The starting design was an 87-residue minibinder that laid two helices against a RiboL-PSP-HEPN domain-containing protein from Alphaproteobacteria, or possibly one domain of it. All structures and binding effects here are computed, and however plausible, none was measured.

Target: MSDQPIIVAQLEYEGKELIHNDLISSAFNLKERIEKNMEKGERLGIGLDIMAAVTMTAFAFEAYLNFVGFKIIDDFEKYEREAGKKKRRRIMAALALKWDDEVRPFSTINRLISVRDAMAHGKPLYVKDEWEAVGTHNELEEQIRTYRKGIEERVTYDLLCEAYEDVEIIWRMMLKAGKIRYFDTLDGGSSGITFKSYA

Starting binder: DEEVELEFEFSKDGDTAKVSFRIDKGGELEIELDVEVDDEMRKLVRELKELEKLFKKYKDRNPRAQMRILEAVLEVLEELREIEEEK

A model of the two together, with the target as the first chain:
């Protein structure tokens, strides 16, 4: 219906792109899908979705650290490629926050990062195992079907839930300690179109 | 579920800011502003309009992010209240 002419224009855009928003939302969306499937008794693909969700949660935590680091540490670009624990300690020190690896929400992060690192290395694992079991044929088939070793044994729904919750708690702790407004953690920007000529 | 409408009024030194929020049945956030202030309140009111725009942007892409935007709205409202009270 619109018969707008074709024009040549100067387009301008200024904004910030804060990837932590997309990463944590991806984790949330996957977690919701997992939970819906579990409610319906659907098992197919849940393990893969859990692996993806745990991965996105770990990436979100790293992005949260980077955002806070850039916000509160002068010349943080010098440190953003540091090994993860060293970077985290630097940010915690700058915030005057104590990190206790033995209690939640902090203890979960070590497990989360360990699993992320294991998945990132992607080493093949060759498993040969034998054991005696008693049950109906169907029960024994289910036992074999659900047999897991290596990374798949470690990547569980319980880990996902704890990691998602604890990452979000630590995020809010960092924002509070750094006096960072929620407004500043969101994407934003401005744009404009300036007419030049008809095409 | 249902349409929600909230109205707030902030006053300091004879200046006023009246802010109305509406979340309709489709989950759209609408912010109406009646502002007669120049300084600190004006900045916060502008930020509320930016949050309204961002809320619309995320609806089709990331509905969960809309909750985070509402948290930021509440934050800005608290900041307006703090200015009014002059801690």

The binder's first helix covered the target's Phe183 with Glu47, Glu50 and Leu51, while Leu54 and Tyr58 reached the loop at Leu186 and Asp187. Its second helix ran from the target's Phe28, past Glu168 and Arg172, to Tyr182 and Arg181. This design was the first baseline.

The first mutant changed Glu47 to Asp and Glu50 to Thr, and would be expected to bind more weakly than the baseline. Both glutamates had lain against the target's Phe183, and Glu47 had formed a salt bridge with Arg181. Shorter side chains may have fallen short, but no reliable pose emerged to show it.

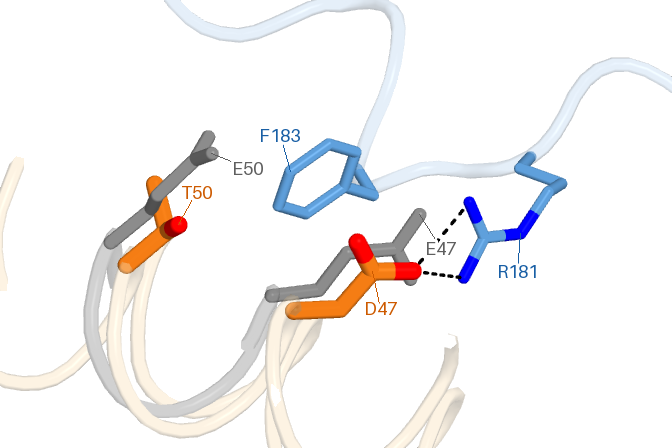
Glu47 to Asp and Glu50 to Thr near the target's Arg181 and Phe183, with old side chains gray, new ones orange and target residues blue. Throughout, dashed lines are the polar contacts of just the one model drawn; only those that persist from model to model count as bonds in the text.

With Glu50 to Asp and Leu54 to Phe, predicted affinity again diminished. Leu54 had rested on the target's Leu186 and Asp187, where a rigid ring might fit poorly. The complex was uncertain, however, and neither change could be blamed alone.

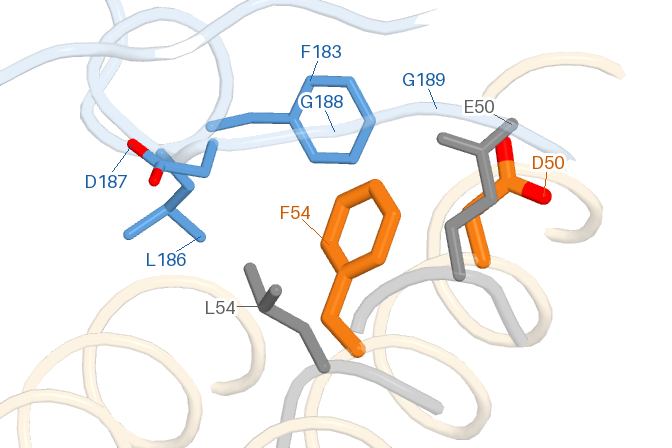
Glu50 to Asp and Leu54 to Phe beside the target's Phe183, Leu186 and Asp187.

The model suggested that Ala72 to Leu left affinity far lower. The alanine's methyl group had sat against the target's Tyr182, and the mutant could not be placed with confidence. Probably the helix lay too close there to admit a larger side chain.

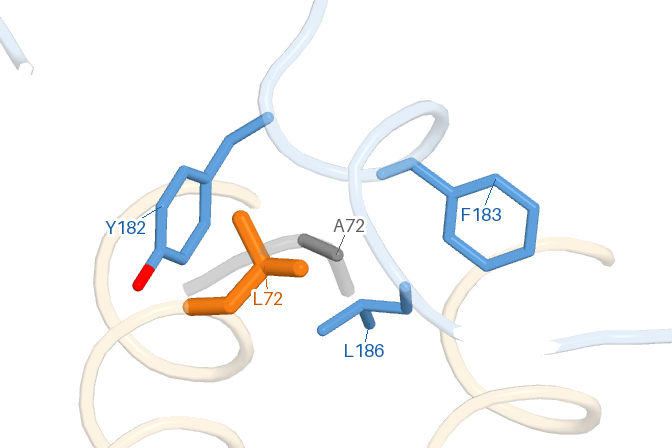
Ala72 to Leu by the target's Tyr182, Phe183 and Leu186.

One would expect Leu44 to Ile with Leu51 to Val to bind much more weakly. Leu44 had only grazed the target's Arg181, whereas Leu51 had packed against Phe183. Valine has less reach, and both new residues suit helices less well, which might explain the lack of a dependable pose.

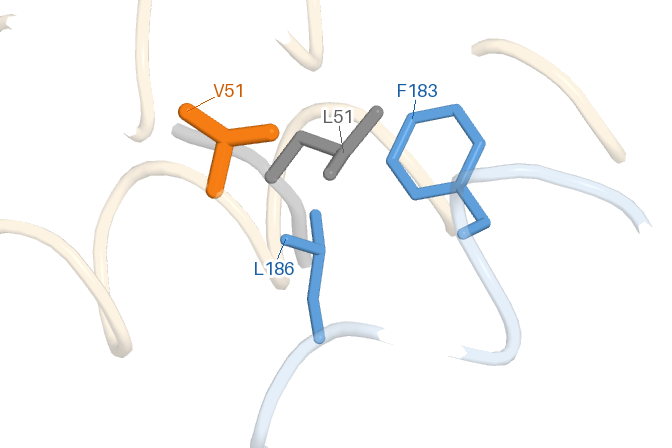
Leu51 to Val near the target's Phe183 and Leu186.

Under Arg61 to His, predicted affinity was retained. Neither side chain made lasting contact with the target from this binder loop, and the baseline stood.

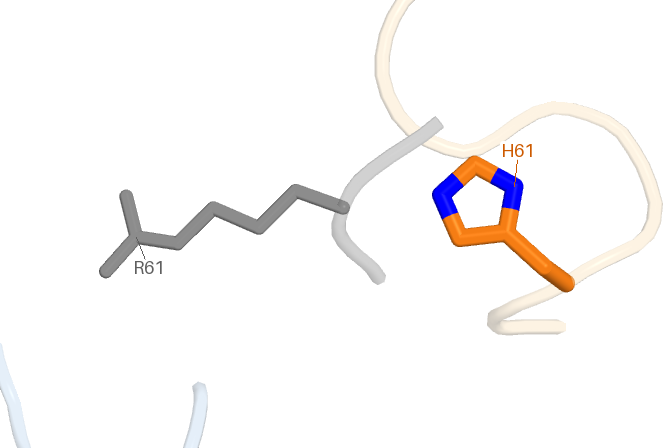
Arg61 to His, with the old binder laid onto the new pose and no target residue close enough to draw.

The model put affinity higher with Thr16 to Pro and Glu75 to Gln. Position 16, in a strand, stayed clear of the target. Glu75 had packed on the target's Arg181 and Tyr182 and hydrogen-bonded to the backbone of Tyr182 and Phe183; glutamine kept only the Tyr182 contacts. A neutral amide may be cheaper to bury than a carboxylate, though the proline could also have contributed. This mutant became the baseline.

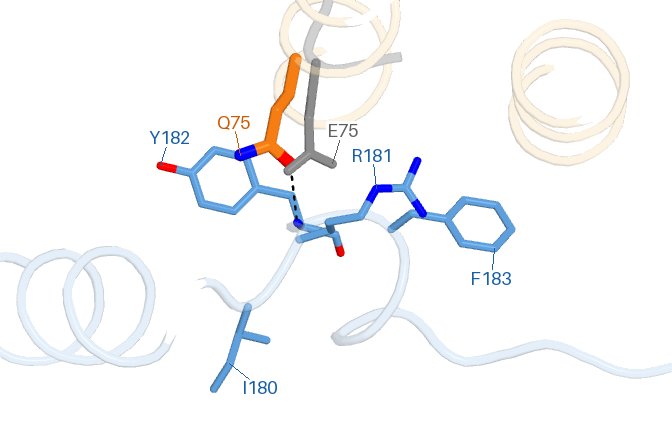
Glu75 to Gln beside the target's Arg181, Tyr182 and Phe183.

Glu50 to Val would be expected to bind about as tightly as the new baseline. Valine leaned on the target's Phe183 as glutamate had, suggesting that this contact needed no charge. The change was not kept.

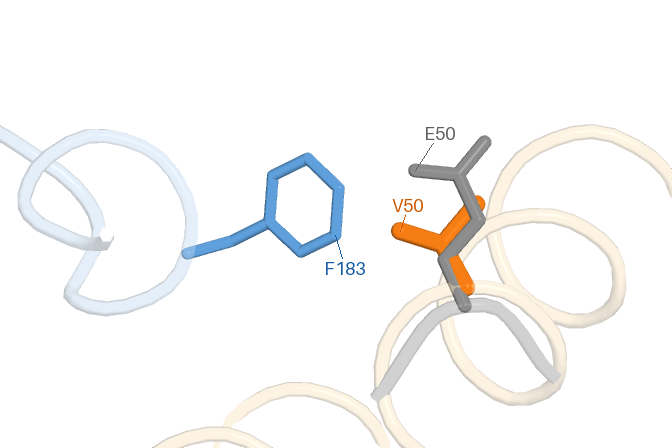
Glu50 to Val against the target's Phe183.

For Lys56 to Glu, Asn62 to Asp, Arg64 to Lys and Arg68 to Tyr together, computed affinity held level. Position 56 stayed off the interface. Asp62 kept the hydrogen bond to the target's Ser25 but sat near the like-charged Asp22. Lys64 preserved arginine's contacts and added packing on Ser25, while the binder's Met67 met Phe28. Tyr68 traded a hydrogen bond to the target's Tyr64 and a salt bridge with Glu168 for a hydrogen bond to Trp171 and packing on Tyr182 and Leu186. Gains and losses may have cancelled, and the baseline remained.

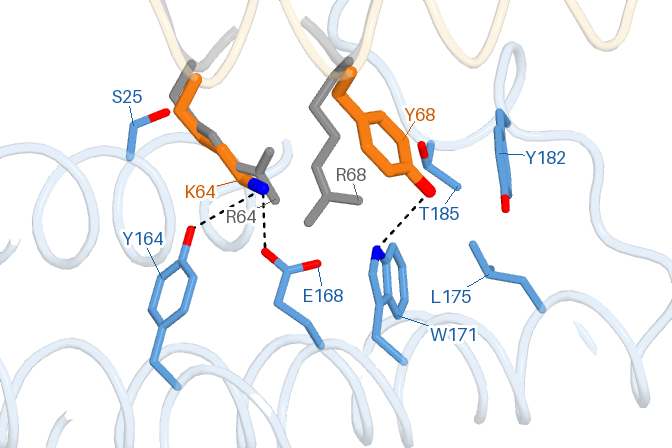
Arg64 to Lys and Arg68 to Tyr among the target's Ser25, Tyr164, Glu168, Trp171 and Tyr182.

The model suggested that Glu50 to Met, Leu51 to Phe, Leu54 to His and Arg68 to Ile left affinity far lower. These changes reshaped the surface facing the target's Phe183 and Leu186 and removed the group that had bonded to Tyr64 and Glu168. Without a credible pose, their effects could not be separated.

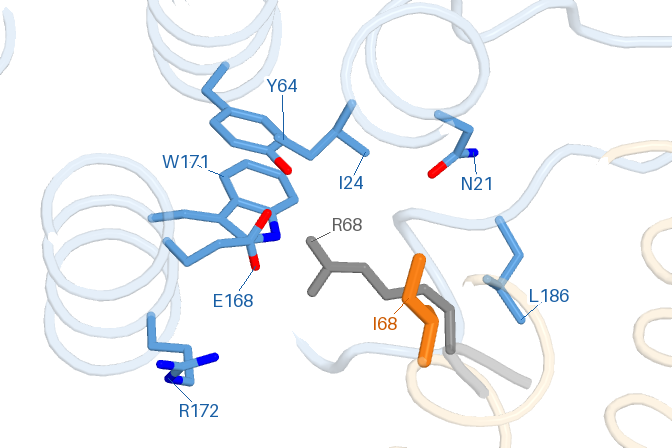
Arg68 to Ile near the target's Tyr64, Glu168, Trp171 and Arg172.

One would expect Ala72 to Leu with Val76 to Ile to bind far more weakly. Val76 had only brushed the target's Arg181, and again no convincing complex formed. Since Leu72 alone had done as poorly, crowding at Tyr182 was a sufficient guess.

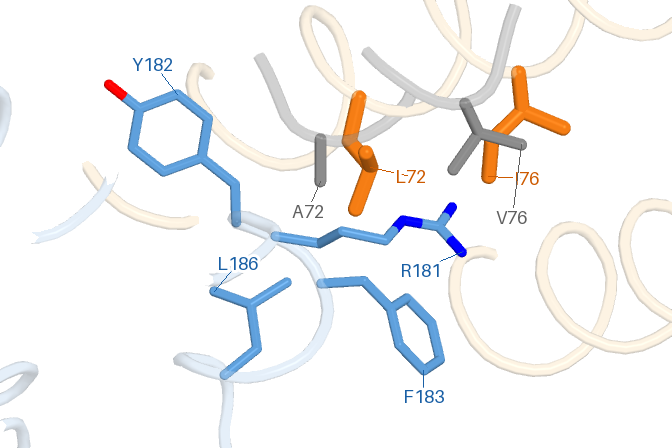
Ala72 to Leu and Val76 to Ile facing the target's Arg181, Tyr182 and Phe183.

With Arg64 to Leu, predicted affinity improved. Arginine had packed on the target's Phe28, hydrogen-bonded to Tyr164 and paired with Glu168, but it also lay near the positive Arg172. Leucine gave up the polar contacts and settled on Ile24, Ser25 and Phe28, with the binder's Met67 joining it on Phe28. Covering this largely hydrophobic patch, and shedding the repulsion, apparently outweighed the lost bonds. Leu64 entered the baseline.

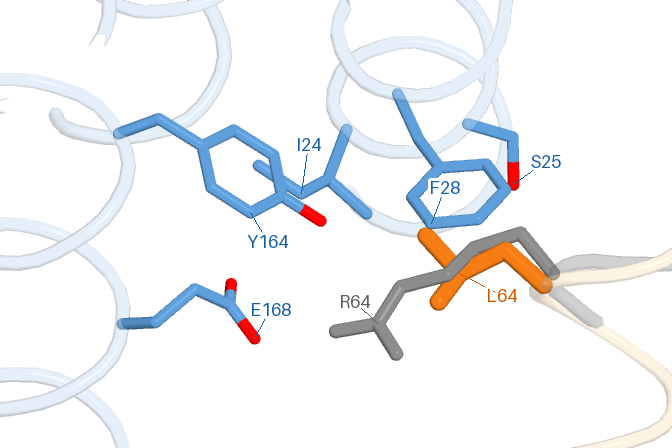
Arg64 to Leu by the target's Ile24, Ser25, Phe28, Tyr164 and Glu168.

The model placed affinity much lower for Glu47 to His, Glu50 to Leu, Leu51 to His and Leu64 to Val. The acid that had paired with the target's Arg181 was gone, a polar ring replaced leucine against Phe183, and the side chain facing Phe28 was shortened. Any of these could have mattered, as the binder's placement was unresolved.

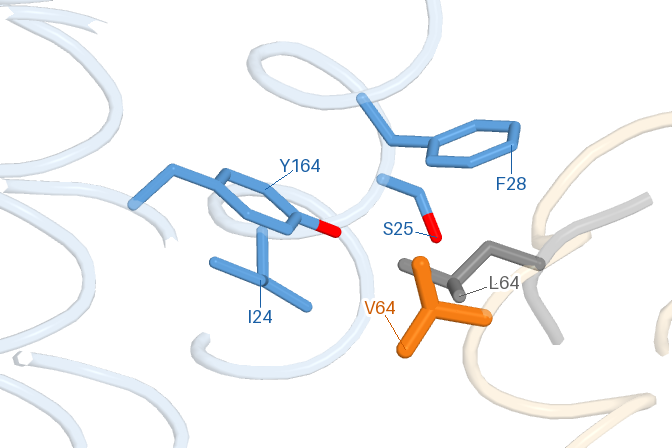
Leu64 to Val near the target's Ile24, Ser25 and Phe28.

Lys12 to Asp with Pro63 to Arg would be expected to bind more weakly. Position 12 made no steady contact. Pro63 had skimmed the target's Phe28 and Asn29, whereas arginine packed on Phe28 and formed a salt bridge with Glu32. But the binder's Asn62 switched its hydrogen bond from Ser25 to Asn29, and Met67 left Phe28. Losing the proline may have shifted the start of the helix, although Asp12 could have shared the blame.

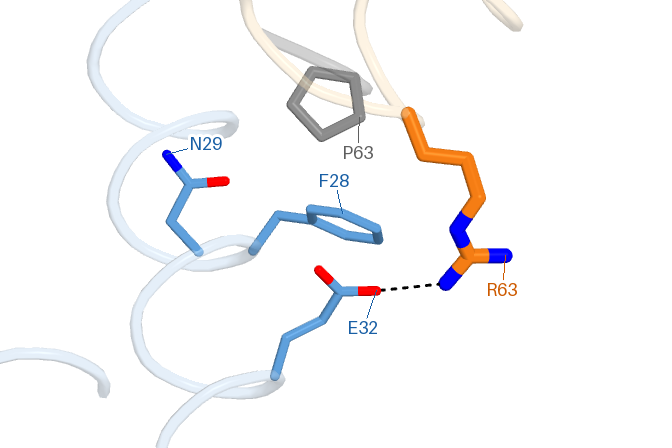
Pro63 to Arg beside the target's Phe28, Asn29 and Glu32.

For Glu47 to Arg, Leu54 to Ile, Leu64 to Glu and Gln75 to Ala, computed affinity fell sharply, and no trustworthy pose was found. Plausible costs included a positive charge facing the target's Arg181, an acid on the Ile24 and Phe28 patch, and the lost hydrogen bond to Tyr182's backbone.

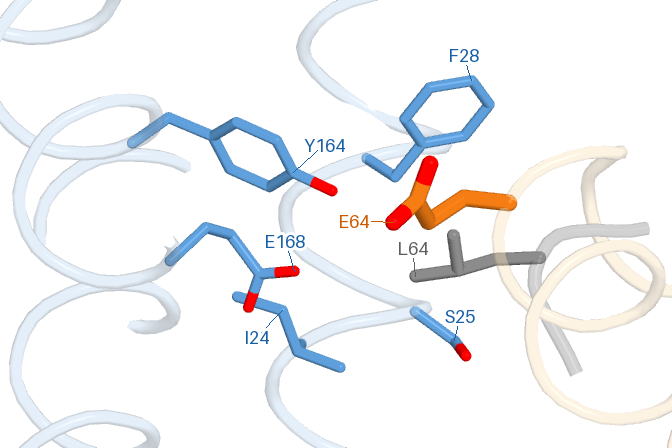
Leu64 to Glu near the target's Ile24, Phe28 and Glu168.

The model suggested that Glu84 to Ala left affinity about where it was. Neither residue engaged the target from this far end of the second helix, and the change was not carried forward.

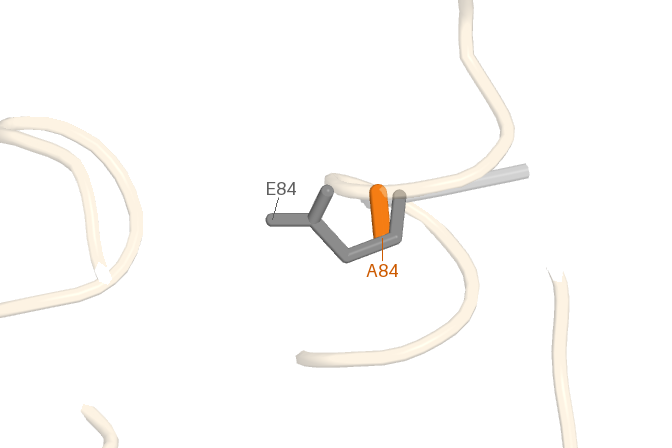
Glu84 to Ala, with no target residue near enough to draw.

One would expect Lys43 to Tyr, Glu47 to Arg, Leu54 to Met and Met67 to Tyr to bind far more weakly. Replacing Lys43 removed a like charge near the target's Arg181, but Arg47 introduced another in place of a salt bridge. Residues that had packed on Leu186 and Phe28 changed too, and the pose was too uncertain to single out a cause.

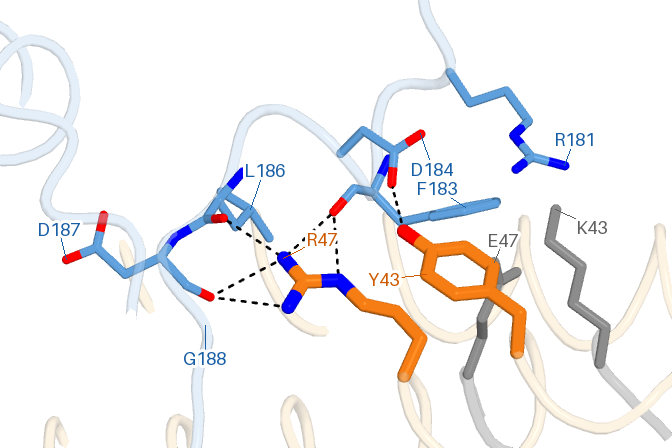
Glu47 to Arg and Lys43 to Tyr near the target's Arg181 and Phe183.

With Glu9 to Lys, Arg61 to Lys, Asn62 to Asp and Ala65 to Arg, predicted affinity improved. Lys9 stayed away from the target, Lys61 just reached its Asn29, and Asp62 kept the bond to Ser25. Ala65 had scarcely met Ser25, but arginine packed on the target's Asn21, hydrogen-bonded to its backbone and formed salt bridges with Asp22 and Asp187. The binder's Ile69 also came onto Leu186. Arg65 seemed the likeliest contributor, though it was never tested alone, and all four changes were kept.

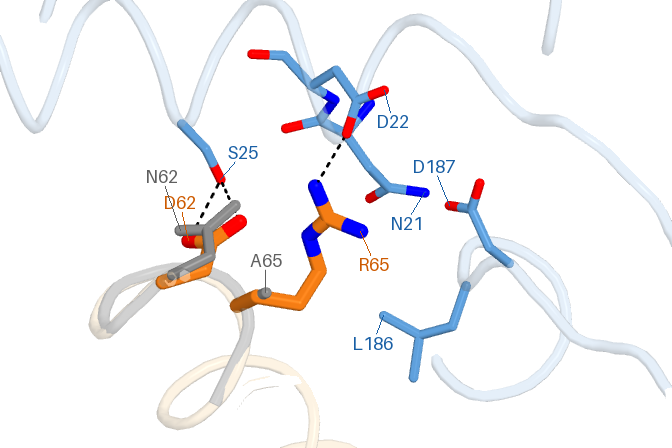
Ala65 to Arg and Asn62 to Asp among the target's Asn21, Asp22, Ser25 and Asp187.

That mutant was the best overall, carrying Lys9, Pro16, Lys61, Asp62, Leu64, Arg65 and Gln75. Its interface was confidently modelled, and it was predicted to bind far better than the start.

Final binder: DEEVELEFKFSKDGDPAKVSFRIDKGGELEIELDVEVDDEMRKLVRELKELEKLFKKYKDKDPLRQMRILEAVLQVLEELREIEEEK

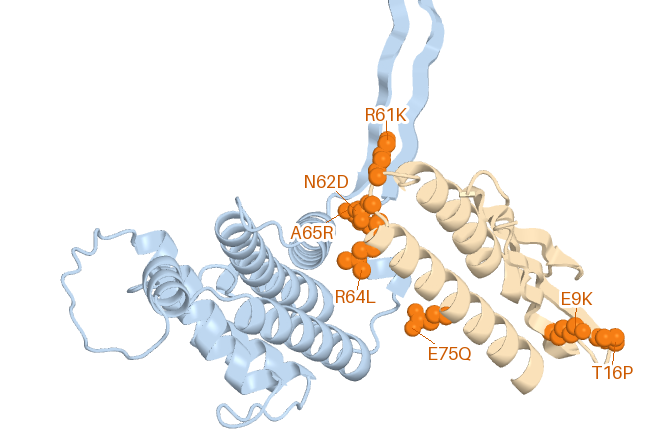
The final complex, with the target pale blue, the binder pale orange and side chains that differ from the start as orange spheres.

For this target, the predictions favored a leucine at binder position 64 on Ile24 and Phe28, and a small residue at 72 against Tyr182. The best design also placed leucines at 51 and 54 on Phe183 and Leu186, a neutral glutamine at 75 on Tyr182's backbone, and a hydrogen-bonding residue at 62 for Ser25. Its charges complemented the target's, with Arg65 toward Asp22 and Asp187, Arg68 toward Glu168, Glu71 toward Arg172, and Glu47 and Glu79 toward Arg181. Positions 61 and 84 were tolerant, and 50 accepted valine. The predictions argued most directly against bulk at 72. They also disfavored replacing Glu47, Leu51, Leu54 or Pro63, although those were only ever changed in combination.